A nanobody against the mRNA interferase HigB

The target was the mRNA interferase HigB from Desulfovibrionales.

Target sequence: MAGMNVLSRKTLNCYCEKYAEARGNLLAWYDLVSKKRYANHAELKKDFPSADHIGGTRYVFNIKGNNFRLIVWIRFEVGQMYVKWFGTHAEYDKIKAAEVPYDDPCH

Starting nanobody, numbered sequentially along the chain: QVQLVESGGGLVQPGRSLRLSCAASGYTISDTFLAWYRQAPGKQRELVASISSFGSPDYADSVKGRFTISRDNGKNTVYLQMNSLKPEDTAVYYCNVGLRDYWGQGTQVTVSS

Here is the predicted structure of the unmutated complex.
Amino acid sequence: MAGMNVLSRKTLNCYCEKYAEARGNLLAWYDLVSKKRYANHAELKKDFPSADHIGGTRYVFNIKGNNFRLIVWIRFEVGQMYVKWFGTHAEYDKIKAAEVPYDDPCH
Amino acid sequence: QVQLVESGGGLVQPGRSLRLSCAASGYTISDTFLAWYRQAPGKQRELVASISSFGSPDYADSVKGRFTISRDNGKNTVYLQMNSLKPEDTAVYYCNVGLRDYWGQGTQVTVSS
């Protein structure tokens, strides 16, 4: 069964370059969500108990324990995940996660 | 009970090759994210290579072109082929099963004249 369609792998790769210490953890996250289909938040929390809904279609994941935060728009009905923002816990405290625009780490 | 056992480390001269193995028991590695990390004395553990559940490898810049990760699902084993070894590659090497946070005990690789 195809998993969630994560948009985009290029964006994730650029975050891995920017945050080298989280590369392994971020790639492992990508691998798991790319092979599993989630119908709703409850199914997602079975694999990611610390994932939280932060409003609208926005979800936040903890990556490498509590050290990093990943903000994703999730459209469960079509199996899509849009990577919106990735950064350290300290950087996350400085943004409004429910409103953060797409962060383009590749430029 | 999950066990990961690394082997194949040793003392070698620069320019030589080693092949590391990580045999898994109590856990099936097919269709999983697998990684090799290394840790030199006084340094943080760093990602060296990973292989996705789809078979796609990823490498640290410092080892690209010299190291190759592979998986043998029949033997439930992940490998790291290390060619053209340099003194900077000296470290304890660990295998890891991604999100399950399973680690081996490590195997020492020492590259010196």

All structures and changes in binding described here were predicted by computation, and none was observed in an experiment.

The first step was S53I, in CDR2 of the binder. Ser53 made hydrogen bonds with the target's Asp31, one of them through the backbone. The predicted effect was strongly negative, and the starting design remained the parent. The variant had no reliable placement on the target. Isoleucine has no hydroxyl to offer a carboxylate, and its branched side chain probably crowded this polar site.

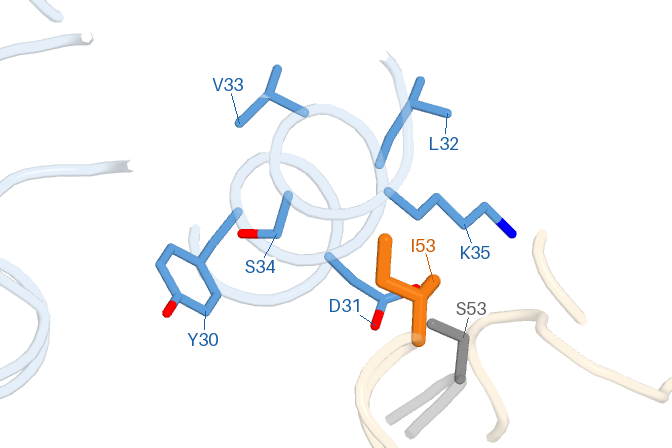
S53I overlaid on the parent's pose near target Asp31 and Lys35, with the old side chain in gray, the new one in orange and target residues in blue. These views use one predicted model apiece and draw its polar contacts as dashes; the discussion ignores those that don't recur across predictions.

The next step was F33W/G98W. The binder's Phe33, in CDR1, lay against Leu27, Ala28 and Asp31 of a target helix, while Gly98, in CDR3, grazed Ala28. The pair was expected to hurt badly and was dropped. No convincing complex emerged. Two indole rings may have been too much bulk beside one helix, though neither could be blamed individually.

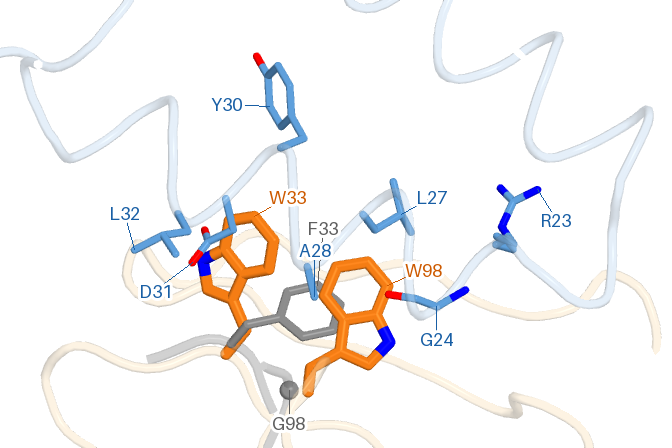
F33W/G98W overlaid on the parent's pose beside target Leu27, Ala28 and Asp31.

D31V changed the binder's own Asp31, a CDR1 residue that shared a backbone hydrogen bond with the target's Lys35. Its predicted effect was large and negative, so the aspartate stayed. The model could not settle on a binding mode. A backbone bond alone does not explain this sensitivity, but the negative charge may have complemented Lys35 or helped shape the loop.

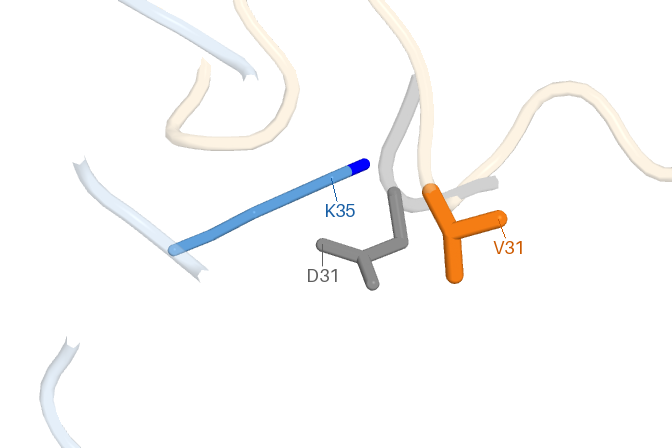
D31V overlaid on the parent's pose next to target Lys35.

F33L/S50A replaced the binder's ring on the helix together with Ser50, a CDR2 residue in marginal contact with the target's Leu27. These substitutions were expected to hurt considerably, and the parent was kept. The variant's position was uncertain. Leucine may have covered the helix less well than a flat ring, although the lost hydroxyl could also have mattered.

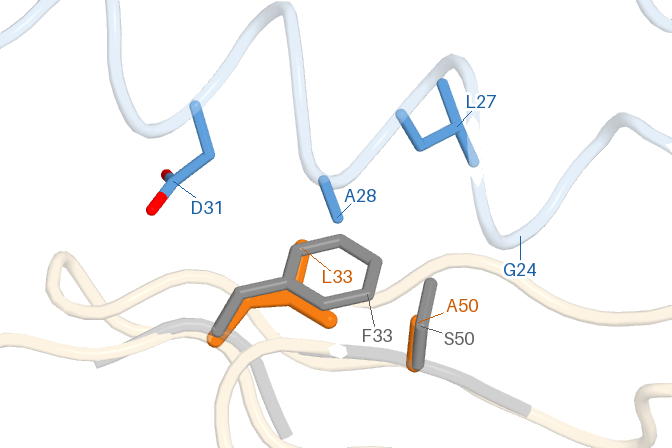
F33L/S50A overlaid on the parent's pose near target Gly24, Leu27, Ala28 and Asp31.

S53R put arginine in place of the binder serine that hydrogen-bonded to the target's Asp31. The predicted effect was sharply negative, and serine was retained. No dependable pose was found. Arginine can pair with aspartate, but here it was probably too long, and it would also have brought positive charge close to the target's Lys35.

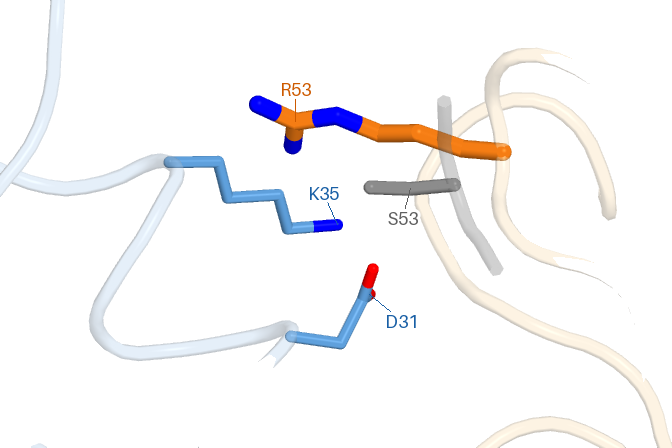
S53R overlaid on the parent's pose beside target Asp31 and Lys35.

F33H/G98P altered the two binder residues that met the target's Ala28, Phe33 closely and Gly98 lightly. The combination was expected to hurt a great deal and was set aside. It gave no credible arrangement of the two proteins. Histidine is more polar than phenylalanine and proline restricts the backbone, so either could have disturbed the fit.

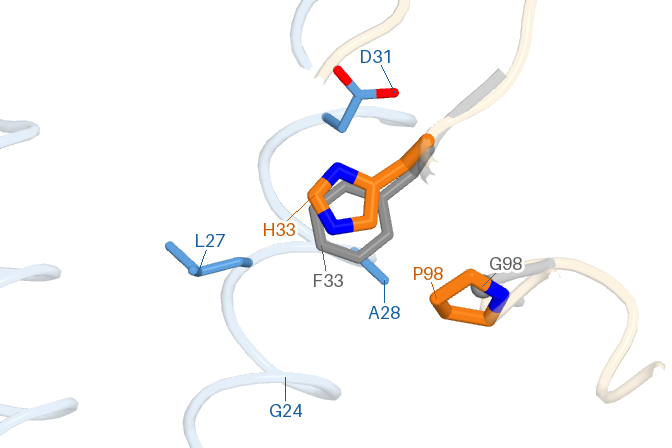
F33H/G98P overlaid on the parent's pose near target Leu27, Ala28 and Asp31.

F54R/S56D changed two CDR2 residues of the binder. Phe54 rested on the target's Ser34 and Lys35, whereas Ser56 had no persistent contact. The predicted effect was positive, and this variant became the parent. Arg54 only brushed the target's Asp31, Ser34 and Lys35, and Asp56 made no lasting contact, so the contacts did not explain the gain. Polar side chains may have suited this edge of the interface, but the two contributions could not be separated.

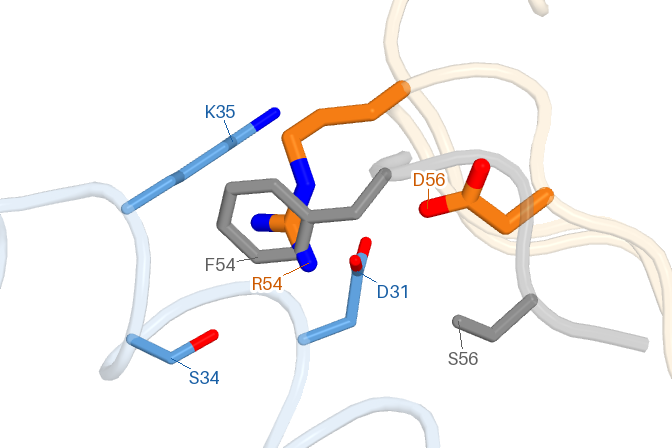
F54R/S56D with target Asp31, Ser34 and Lys35.

G98V added a side chain to the binder's CDR3, where glycine had scarcely reached the target's Ala28. It was expected to help and was carried forward with Arg54 and Asp56. Val98 packed against both Asn25 and Ala28 of the target. A compact nonpolar group probably filled space that glycine had left empty, and it may also have steadied the loop.

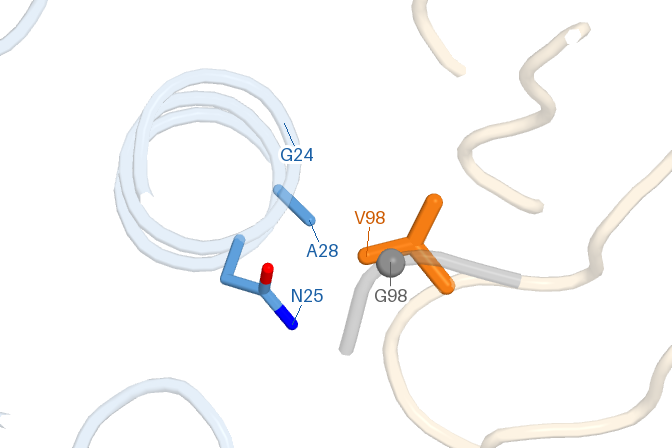
G98V with target Gly24, Asn25 and Ala28.

D31K reversed the charge of the binder residue that shared a backbone hydrogen bond with the target's Lys35. The predicted effect was heavily negative, leaving the parent unchanged. The variant could not be placed with confidence. Repulsion between the lysines was plausible, but neutral valine had also fared poorly, which suggested that aspartate itself contributed something.

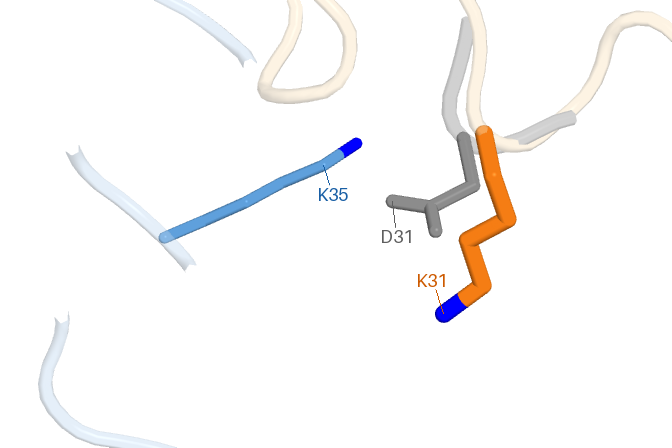
D31K overlaid on the parent's pose next to target Lys35.

F33T/S53R followed. The binder's Phe33 still covered the target's Leu27, Ala28 and Asp31. In the current parent, Ser53 hydrogen-bonded to the target's Lys35 as well as its Asp31, and also packed against that lysine. The pair was expected to hurt severely and was discarded. No well-defined complex resulted. Arg53 alone had been damaging in the starting design, so little could be learned about threonine.

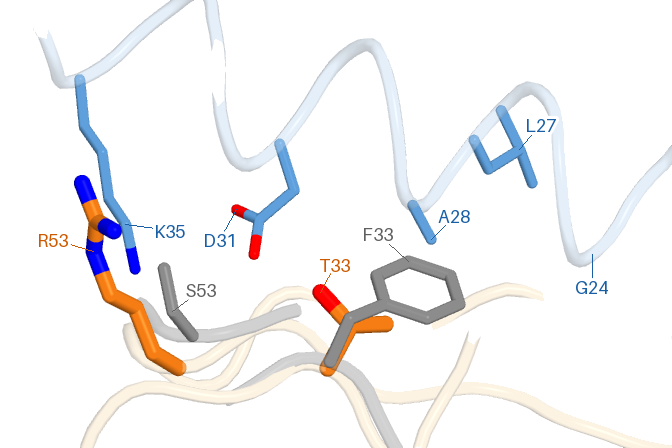
F33T/S53R overlaid on the parent's pose near target Leu27, Ala28, Asp31 and Lys35.

F33L then appeared on its own, removing the binder's ring from the target's Leu27, Ala28 and Asp31. A large negative effect was predicted, and phenylalanine stayed. The binding mode again became uncertain. Since leucine is also hydrophobic, the site seemed to depend on the size and flat shape of the phenyl ring.

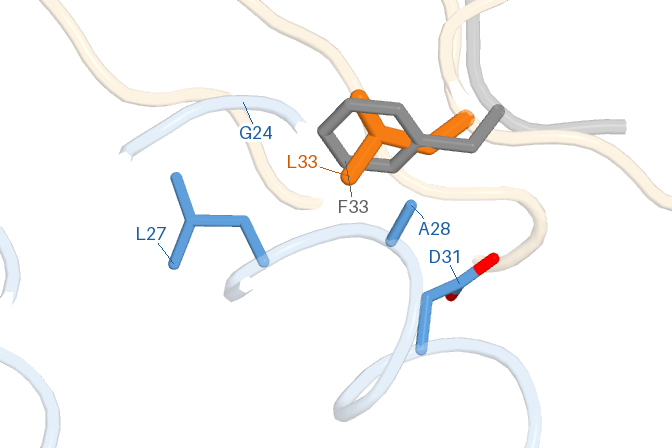
F33L with target Gly24, Leu27, Ala28 and Asp31.

D58G removed a binder side chain in CDR2 that formed a salt bridge with the target's Arg23 and lay against its Leu27. This was expected to hurt, though less than the earlier losses, and it was not adopted. The complex still formed in the model, but Gly58 had no stable contact with the target. The missing charge pair and packing were the likely cost.

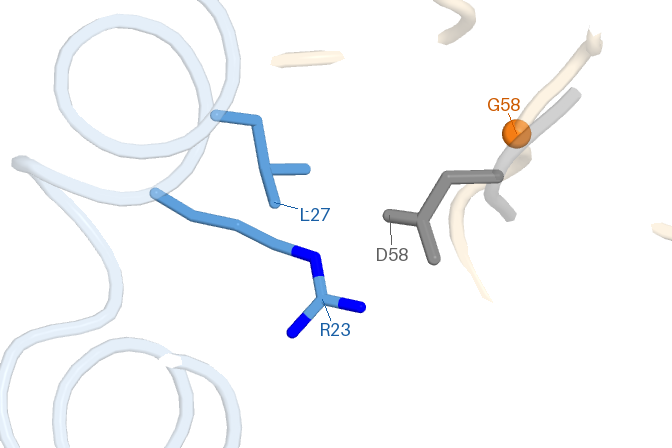
D58G with target Arg23 and Leu27.

S53H/V98H introduced two histidines into the binder. Ser53 had bonded to the target's Asp31 and Lys35, and Val98 had packed on its Asn25 and Ala28. The predicted effect was markedly negative, and the parent stood. His53 kept the hydrogen bonds to Asp31 and pressed against Asp31 and Lys35, but lost the bond to the lysine. His98 touched Ala28 and no longer Asn25. Either ring may have fitted less well than the smaller residue it replaced.

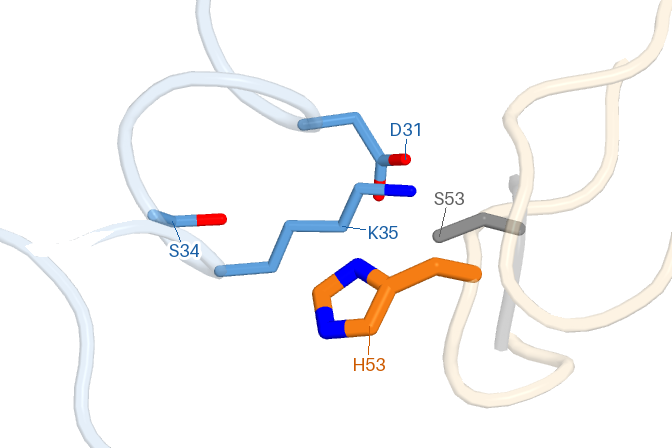
S53H with target Asp31, Ser34 and Lys35.

R54D/D58R exchanged two charges in the binder's CDR2. Arg54 had lightly touched the target's Asp31, Ser34 and Lys35, and Asp58 had paired with its Arg23. The exchange was expected to hurt greatly and was not kept. No trustworthy pose remained. Although the net charge was unchanged, Arg58 would have faced the target's Arg23 and Asp54 would have lain near its Asp31, so local repulsion was a likely cause.

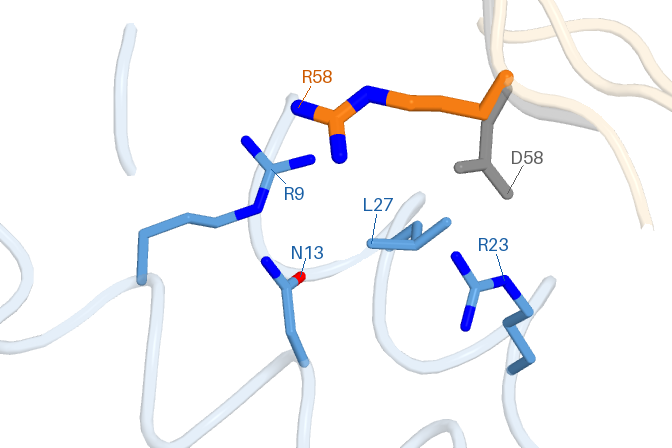
D58R overlaid on the parent's pose with target Arg9, Asn13, Arg23 and Leu27.

R54H/D58L changed the same binder positions, the one skimming the target around Ser34 and the other engaging its Arg23 and Leu27. The predicted effect was very negative, so both parental residues remained. The model found no secure placement. Leucine could not have replaced the salt bridge, but glycine there had cost less, so leucine's bulk or the histidine probably added to the loss.

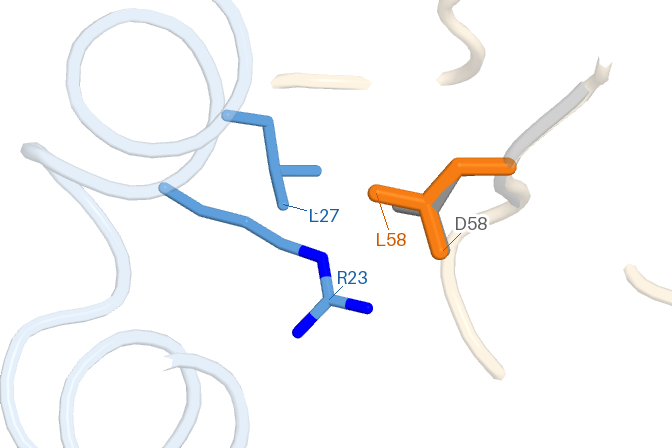
D58L overlaid on the parent's pose beside target Arg23 and Leu27.

S50P/S53I replaced two binder serines, Ser50 at the fringe of the target's Leu27 and Ser53 bonded to its Asp31 and Lys35. The pair was expected to hurt substantially and was rejected. Its orientation on the target was unresolved. Ile53 had already done similar harm alone, and any further strain from proline could not be judged.

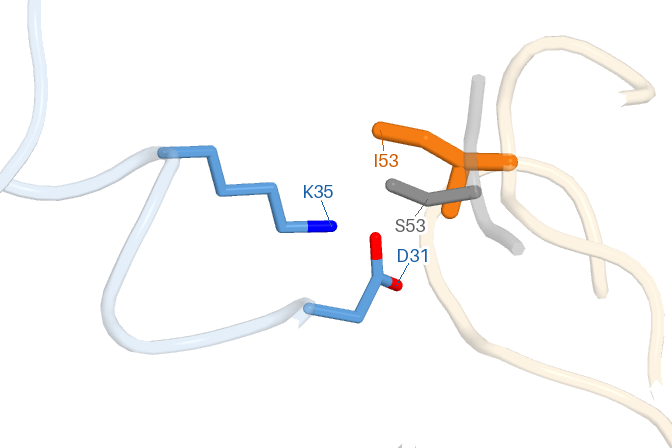
S53I overlaid on the parent's pose near target Asp31 and Lys35.

The best design overall was F54R/S56D/G98V. It was predicted to bind far better than the starting nanobody, with moderate confidence in the modelled interface.

Final sequence: QVQLVESGGGLVQPGRSLRLSCAASGYTISDTFLAWYRQAPGKQRELVASISSRGDPDYADSVKGRFTISRDNGKNTVYLQMNSLKPEDTAVYYCNVVLRDYWGQGTQVTVSS

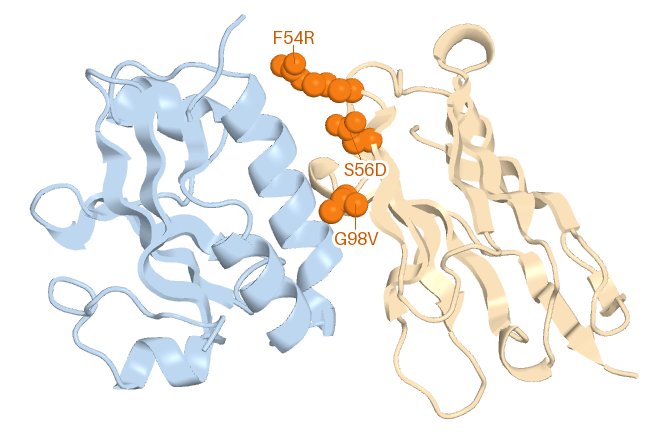
The whole final complex, with the target in pale blue, the binder in pale orange and the side chains that differ from the start as orange spheres.

The predictions favored a binder that followed the target's helical surface from Arg23 to Lys35. At the center, they preferred the binder's Phe33 on the target's Leu27, Ala28 and Asp31, with a compact nonpolar valine at binder position 98 against Asn25 and Ala28. The binder's Leu99 packed on the target's Ala28 and Leu32, and its framework Leu47 on Arg23, but neither was varied.

Around this core, the predictions favored small polar and acidic binder residues: Ser53 to hydrogen-bond with the target's Asp31 and Lys35, Asp31 beside the target's Lys35, and Asp58 to pair with its Arg23. Arg54 and Asp56 were favored as a pair, despite making little contact. The changes to avoid were bulk at position 53, loss of the acid at 31 or 58, and replacement of the phenyl ring at 33. Tryptophan, histidine and proline at 98 also appeared only in disfavored designs, though always alongside another substitution.